Shaping a nanobody for a Sulfurimonas Hpt domain

The target is a Sulfurimonas protein containing a signal transduction histidine kinase phosphotransfer (Hpt) domain.

Target sequence: MPILTPDYSTINHEEMASAIGLKIKHIPILINSFLNETPPILIVLEEGIKDRNYSNIKAHAHAIKGSAGNLRFDEIYEMSKELEFAGSDAKEDFEYEAYLQAIKDAIATISAV

Starting nanobody, numbered sequentially along its chain: EVQLVESGGGLVQPGGSLRLSCAASGFTSSIFLMGWFRQAPGQEREFVALIVIRSGFTDYSDSAKGRFTISRDNAKNTVYLQMNSLKPEDTGVYFCAAIARDGRGPDGPPYRYWGQGTQVTVSS

Predicted starting complex, target first:
């Protein structure tokens, strides 16, 4: 799968609420929950990538994938899935740093509130 | 198989307290959030409380704020609703809900799962 460059800066909260099956008032809470929980995971994931700790890569990519999937951040979901599989297979030739940066860049497009 | 099992409902006098439990089992993916809804006879099911499982963020309906507290025990995949200062208008069937992707693949939407409900009756 290629690296993706989504732009989530224009999330329609009503459409997101409908897709998840919740009320629109809950969407800011869920987005903020996602934005608060992902930085610590990304820090440990980055350490795992630097050390080629494949178990760490698998576990933390899995966590990002789940959180992104819950909110239908599909491009973050797909890139995290590829990163998880690469860690699970202990792939030496995978572009770990490029995928991590793409995930960080995608998350940065998500507006708080 | 996915199950949500509520317990702790009953008959209580106004001003009393009850603690509801909802135990989740059979989910292959992490549960995104859990919550409580209630339904009085002849009315639509209404939101009471939710908790985002990973972060612990909570939200409440206006009628629940200050009287009800949702909490979680992630080791048991269980959420609780502590209901204090109960009023007759709190009477209804309380349903546990969970939202999870349940491992249905990369493009699958989150699903909302319901328990069978537990009756809460507040009556003098």
């Amino acid at each position: 799968m290629p690296i993706l460059t989504p732009d989530y800066s224009t999330i329609n909260h009503e459409e997101m609420a409908s897709a998840i099956g919740l009320k629109i008032k809950h969407i800011p809470i869920l987005i903020n929950s996602f934005l608060n929980e992902t930085p610590p995971i990304l820090i440990v994931l980055e350490e795992g990538i630097k050390d080629r700790n494949y178990s760490n890569i698998k576990a933390h990519a899995h966590a990002i994938k789940g959180s992104a999937g819950n909110l239908r951040f599909d491009e973050i979901y797909e890139m995290s899935k590829e990163l998880e599989f690469a860690g699970s297979d202990a792939k030496e030739d995978f572009e770990y740093e490029a995928y991590l940066q793409a995930i960080k860049d995608a998350i940065a497009t998500i507006s708080a509130v | 198989e996915v199950q949500l099992v509520e317990s702790g409902g009953g008959l209580v006098q106004p001003g009393g307290s009850l603690r509801l439990s909802c135990a989740a089992s059979g989910f292959t993916s992490s549960i995104f959030l859990m919550g409580w809804f209630r339904q009085a006879p002849g009315q639509e099911r209404e939101f009471v409380a939710l908790i985002v499982i990973r972060s612990g963020f909570t939200d409440y309906s206006d009628s629940a704020k200050g009287r009800f507290t949702i909490s979680r025990d992630n080791a048991k995949n269980t959420v609780y609703l502590q209901m204090n200062s109960l009023k007759p208008e709190d009477t209804g069937v309380y349903f546990c809900a969970a939202i999870a992707r349940d491992g249905r693949g990369p493009d699958g939407p989150p699903y909302r799962y319901w328990g069978q409900g537990t009756q809460v009756t507040v009556s003098s």

All structures and binding effects described here are computed, not measured.

Is a nanobody with Phe57Met and Pro110Phe worth synthesizing for tighter binding? Likely yes: it is predicted to bind better, and it becomes the template for further mutations. In CDR2, Met57 keeps the old ring's contacts with the target's Ile29, Asn32 and Ser33 and also reaches Asn36. In CDR3, Phe110 still meets target Asn70 but trades Arg72 for hydrophobic Ile20, while the binder's Asp107 no longer sits near the like-charged target Glu78. Better packing and less repulsion may both help, but neither mutation can take sole credit.

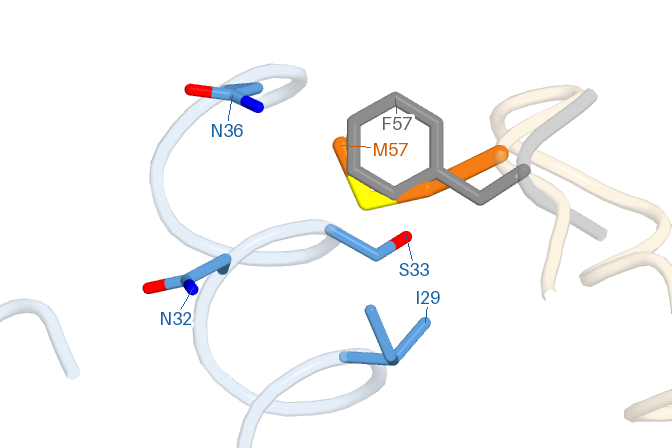
Phe57Met is shown with the old side chain gray, the new one orange, and target Ile29, Asn32, Ser33 and Asn36 blue. These views use one predicted model apiece and draw its polar contacts as dashes; only those that persist from model to model count as bonds in the text.

Do Phe32Tyr, Val52Ala, Ile99Asn and Phe110Ser strengthen binding? No, predicted binding gets much weaker, and the nanobody has no reliable placement. In the template, Phe32 of CDR1 joins Ile99 and Phe110 around the target's Ile20, while Val52 touches target Ser33. Making that cluster more polar probably costs hydrophobic packing.

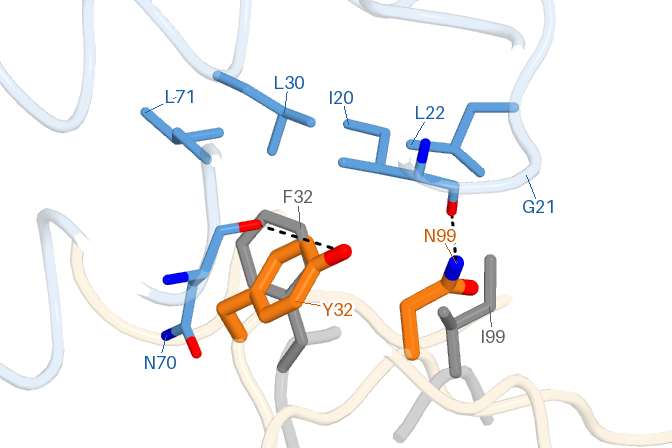
Phe32Tyr and Ile99Asn appear with target Ile20, Leu22, Leu30, Asn70 and Leu71.

After Arg54Lys, Ile99Val, Arg101Lys and Phe110Tyr, does binding go down? Yes, it is predicted to fall sharply, leaving the pose uncertain. The binder's Arg54 hydrogen-bonds to target Ser67, and its Arg101 to the backbone of target Gly69. Lysine lacks arginine's reach, valine is smaller than isoleucine, and tyrosine adds a hydroxyl, so modest mismatches may add up.

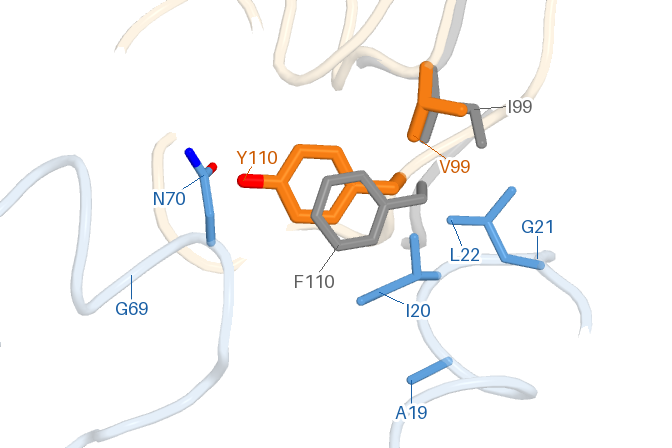
Phe110Tyr and Ile99Val are overlaid on the template's pose near target Ile20, Leu22 and Asn70.

Would Ser55Thr, Ile99Arg, Pro106Ala and Phe110His be worth making? No, this variant is expected to bind far worse, and its contacts cannot be assigned. Arg99 would bring a charge to the target's Ile20 and Leu22, a plausible penalty. The other mutations could disturb the binder's hold on target Ser33, Tyr77 and Asn70.

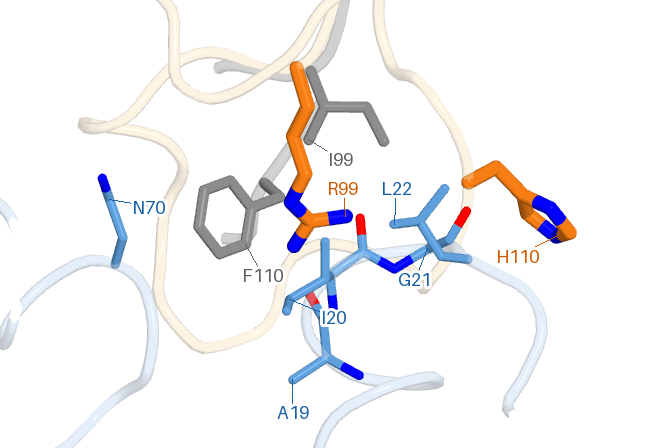
Ile99Arg and Phe110His are laid onto the template's pose beside target Ile20, Leu22 and Asn70.

Does pairing Ser55His with Met57His tighten binding? No, modelled binding is much weaker, with no settled arrangement. The template's Ser55 hydrogen-bonds to target Ser33, and its Met57 lies along the same helix. Rigid, polar rings may fit poorly where a small hydroxyl and a flexible chain sit.

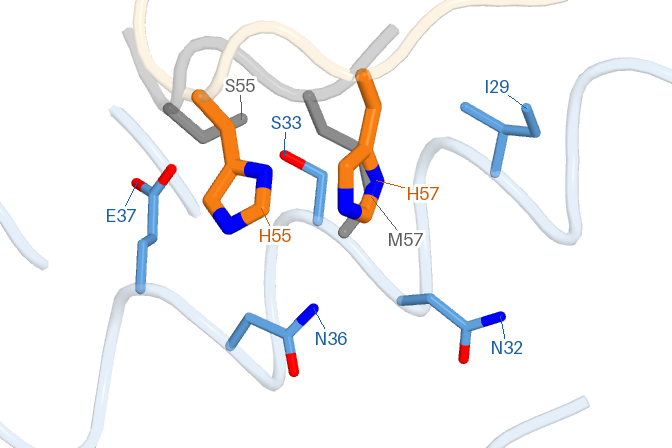
Met57His and Ser55His are drawn with target Ile29, Asn32, Ser33, Asn36 and Glu37.

Does binding drop with Leu50Glu and Phe110Arg? Yes, the predicted drop is large, and no dependable complex emerges. The binder's Leu50 rests against target His26, and its Phe110 against target Ile20 and Asn70. Burying charges there would mean stripping away their water, probably for little return.

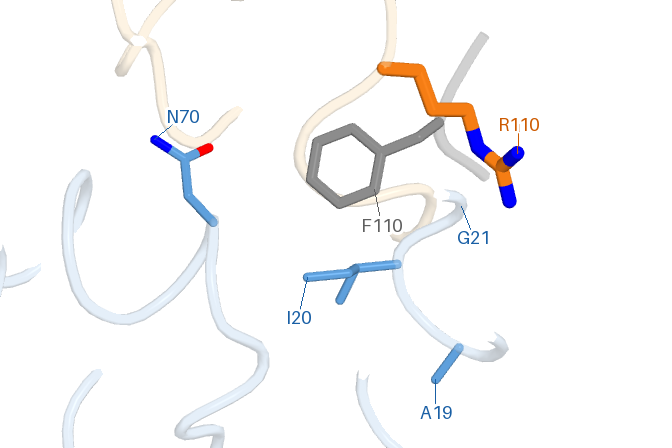
Phe110Arg is shown near target Ala19, Ile20, Gly21 and Asn70.

Is the Arg101Glu and Phe110Ile variant a candidate for synthesis? No, it is predicted to bind worse, and its placement is unclear. The binder's Arg101 lies near target Arg72, so reversing its charge might seem helpful. Glutamate, however, cannot donate the side-chain hydrogen bond to target Gly69, and isoleucine lacks phenylalanine's flat face. Either could matter.

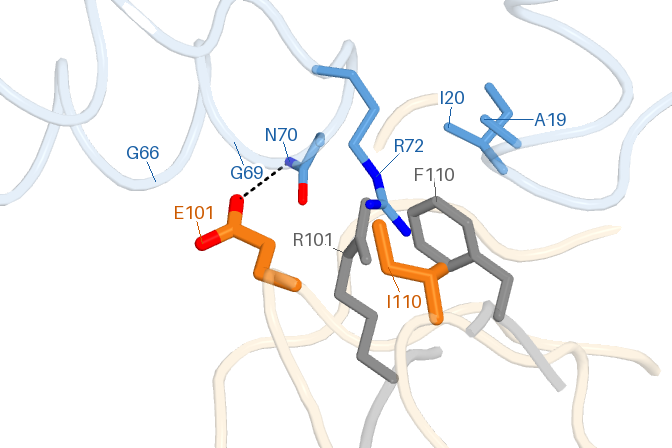
Phe110Ile and Arg101Glu appear beside target Ile20, Gly69, Asn70 and Arg72.

Do Leu33Phe, Arg101Ala, Pro106Leu and Phe110Tyr improve binding? No, computed binding weakens greatly, without a trustworthy pose. Alanine removes the side chain that bonds to target Gly69, and a ring at binder position 33 may crowd target Leu22 and Leu30. The effects of the other mutations cannot be separated from these.

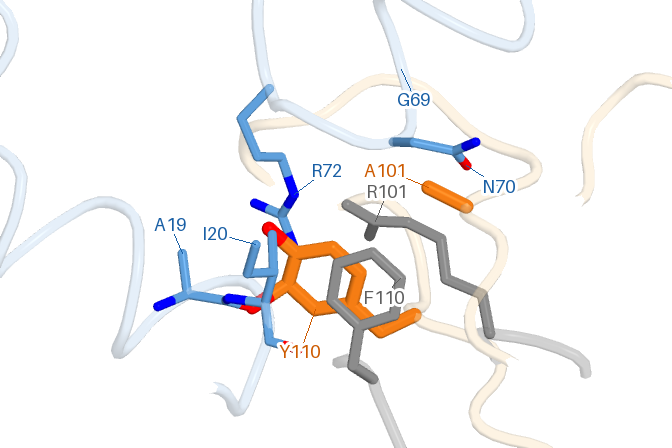
Phe110Tyr and Arg101Ala are seen with target Ile20, Gly69, Asn70 and Arg72.

With Leu33Thr, Arg54Tyr, Thr58Val and Phe110Ser, does binding decline? Yes, it declines in the prediction, though the contacts remain readable. Thr33 loses target Leu30, Val58 gives up a faint touch on target Ile29, and Ser110 loses target Asn70. Tyr54 still leans on target Glu37 but makes no hydrogen bond to Ser67, and the bond from binder Ser55 to target Ser33 also goes. New packing elsewhere on target Leu22 and Leu30 apparently does not compensate.

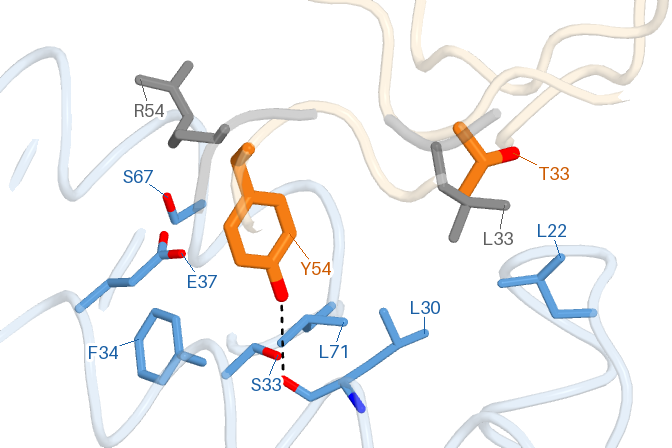
Arg54Tyr and Leu33Thr are shown among target Leu22, Leu30, Ser33, Glu37 and Ser67.

Is Val52Ala with Arg101Phe worth taking to the bench? No, far weaker binding is expected, and the geometry is unresolved. Alanine offers target Ser33 less surface, while a phenyl ring cannot hydrogen-bond to target Gly69. Removing the positive charge near target Arg72 again brings no net gain.

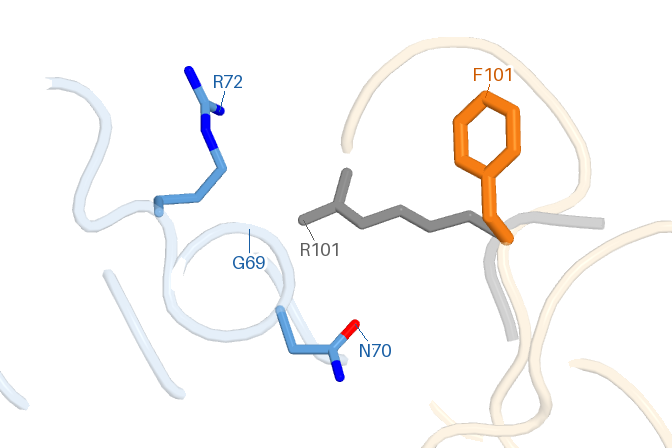
Arg101Phe is placed on the template's pose by target Gly69, Asn70 and Arg72.

Do Phe32Asn, Leu50Pro, Arg54Thr and Asp59Ile make binding stronger? No, it is predicted to be much weaker, with no clear docking position. The binder loses the ring that spans target Ile20, Leu30, Asn70 and Leu71, along with the side chains that hydrogen-bond to target Ser67 and His26. Proline may also distort the strand leading into CDR2.

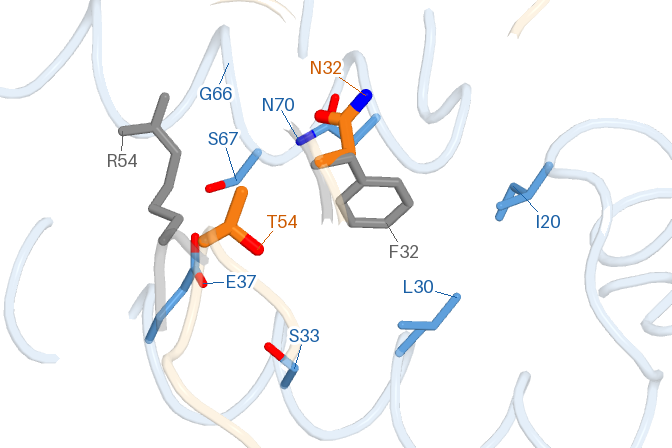
Phe32Asn and Arg54Thr are overlaid on the template's pose with target Ile20, Leu30, Glu37, Ser67 and Asn70.

Does binding go down after Pro106Ile and Tyr111Glu? No, predicted binding goes up, and both CDR3 mutations enter the template. Ile106 sits against target Tyr77, as the proline does, and neither residue at binder position 111 holds a lasting contact. The binder's Met57 even loses target Asn36, so the contacts do not explain the gain.

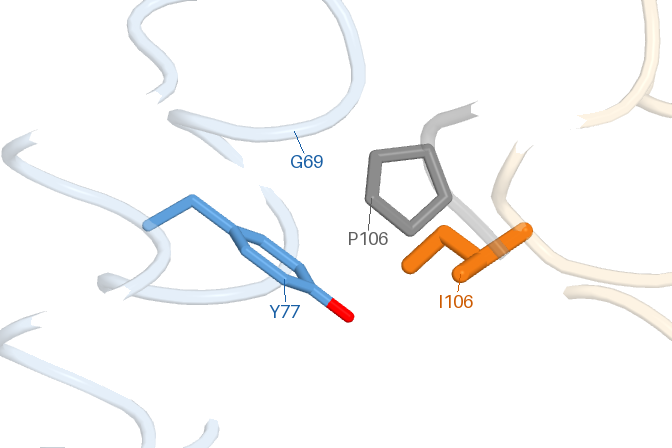
Pro106Ile is drawn next to target Gly69 and Tyr77.

Does a variant with Val52Leu, Arg54Pro, Arg101Glu and Phe110Asn merit synthesis? No, it is modelled as binding far worse and cannot be placed reliably. In the current template, Arg54 forms a salt bridge with target Glu37 and a hydrogen bond with Ser67. Proline can supply neither, and Asn110 is probably a poor partner for target Ile20.

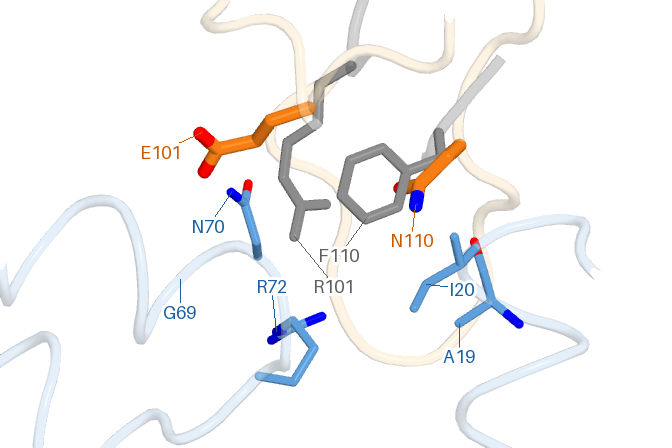
Phe110Asn and Arg101Glu are laid onto the template's pose near target Ile20, Gly69, Asn70 and Arg72.

Can Phe32His and Leu33Trp strengthen binding? No, predicted binding is far weaker, and the pose is in doubt. These CDR1 positions face a largely hydrophobic patch that includes target Ile20, Leu22, Leu30 and Leu71. Histidine may be too polar for it, tryptophan too bulky, or both.

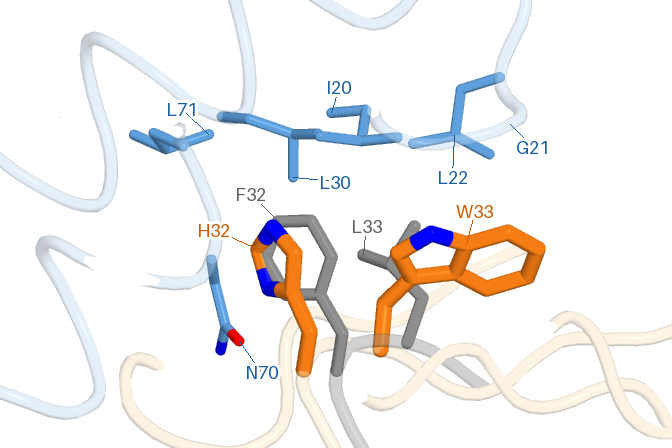
Phe32His and Leu33Trp appear with target Ile20, Leu22, Leu30, Asn70 and Leu71.

Do Asp59Ser and Ile99Phe lower binding? Yes, the computed loss is large, with no well-defined complex. Serine may not reproduce the hydrogen bond from binder Asp59 to target His26. Phenylalanine keeps position 99 hydrophobic, but its ring may not fit against target Ile20 and Leu22.

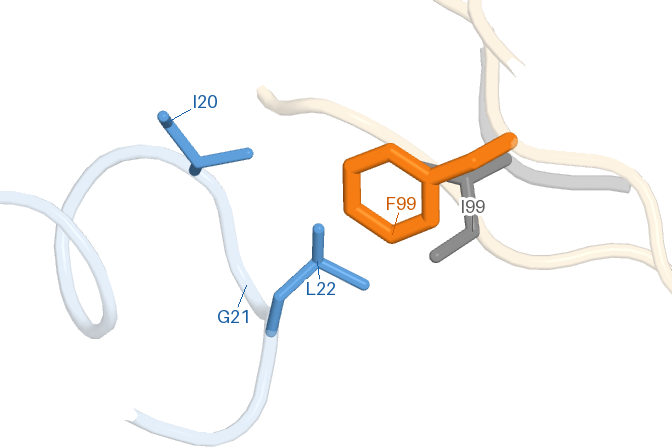
Ile99Phe is shown beside target Ile20, Gly21 and Leu22.

Would Thr58Ala with Gly105Asn be worth synthesizing? Likely yes: it is predicted to bind far better and becomes the template. Ala58 only grazes target Ile29, and Asn105 has no persistent partner. Elsewhere, the binder's Leu33 regains target Leu30 and its Met57 regains target Asn36. An effect on loop shape is possible, but the direct contacts do not account for so large a gain.

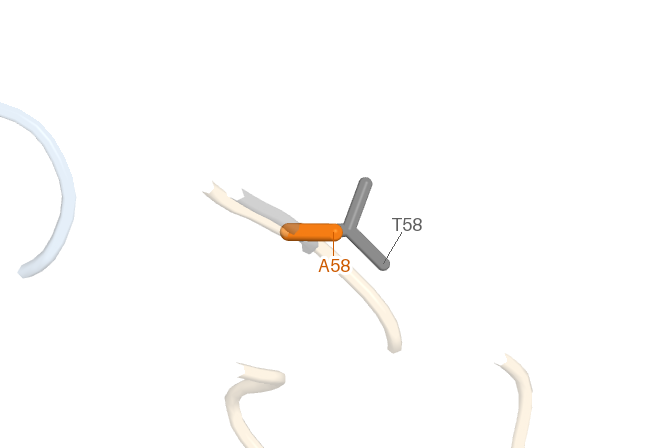
Thr58Ala is shown with no target residue close enough to draw.

Do Ile99Leu, Gly103Thr, Arg104Ser and Gly108Ala strengthen binding? Yes, predicted binding improves, and all four are carried forward. Previously unengaged, binder positions 103 and 104 now make backbone hydrogen bonds with target Tyr77, and Thr103 also touches target Gly66. Leu99 keeps target Leu22 but loses Ile20, Ala108 stays out of steady contact, and the binder's Arg101 gains a hydrogen bond to target Asn70. CDR3 seems better seated, though this round isolates no single cause.

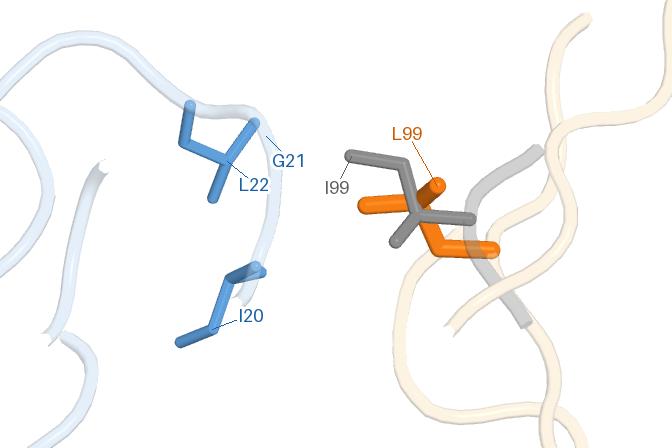
Ile99Leu is drawn with target Ile20, Gly21 and Leu22.

After Leu33Arg and Ser104Thr, does binding fall? Yes, it is expected to fall steeply, and no convincing pose remains. Arginine would put a charge against target Leu22 and Leu30. That seems the likelier cause, since threonine could in principle keep the backbone bond to target Tyr77.

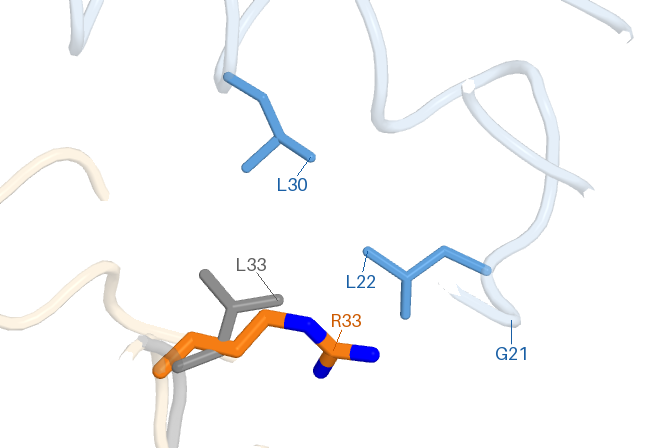
Leu33Arg is overlaid on the template's pose by target Gly21, Leu22 and Leu30.

Is the combination of Arg54Met, Ser55Asp, Asp59Gln and Ser104Phe worth making? No, it is predicted to bind far worse. Met54 forfeits the salt bridge to target Glu37 and the hydrogen bond to Ser67, while Asp55 sets a negative charge beside that same glutamate. The binder's Phe32 also loses target Ile20, and its Ile106 loses a backbone bond to target Tyr77. Gln59 adds contacts with target Lys25 and Ile29, and Phe104 with target His62, but these apparently cannot offset the damage.

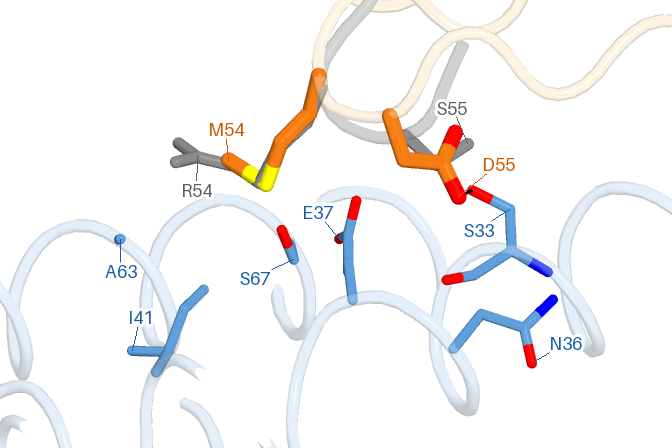
Arg54Met and Ser55Asp are shown with target Ser33, Glu37, Ala63 and Ser67.

The best design overall carries Phe57Met, Thr58Ala, Ile99Leu, Gly103Thr, Arg104Ser, Gly105Asn, Pro106Ile, Gly108Ala, Pro110Phe and Tyr111Glu. It is predicted to bind far better than the starting nanobody, with a confidently modelled interface.

Its sequence is: EVQLVESGGGLVQPGGSLRLSCAASGFTSSIFLMGWFRQAPGQEREFVALIVIRSGMADYSDSAKGRFTISRDNAKNTVYLQMNSLKPEDTGVYFCAALARDTSNIDAPFERYWGQGTQVTVSS

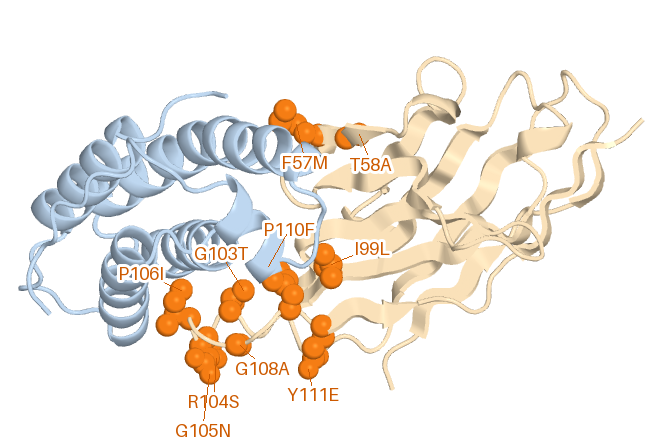
The whole final complex shows the target in pale blue, the binder in pale orange, and side chains that differ from the start as orange spheres.

Against this target, the predictions favor a closely fitted hydrophobic cover for its Ile20, Leu22, Leu30 and Leu71. The binder supplies this with phenylalanines at 32 and 110 and medium aliphatic side chains at 33 and 99. Along the target helix from His26 to Glu37, they favor the binder's Phe47, Leu50 and hydrogen-bonding Asp59 at the histidine, then Val52, a small Ser55 and a flexible Met57 around target Ser33. Binder Arg54 adds a positive charge that reaches both target Glu37 and Ser67.

They also favor a CDR3 whose residues 103 to 106 make backbone hydrogen bonds with target Tyr77, with Ile106 adding packing. Around these, binder Arg101 bonds to target Asn70, binder Asp107 pairs with target Arg72, and binder Arg112 bonds to the backbone of target Gly21.

The predictions disfavor charged, polar or oversized replacements over the hydrophobic patch, loss of the binder's arginines at 54 and 101, and an acidic side chain beside target Glu37. Because every round changes several residues, these preferences are inferred from combinations.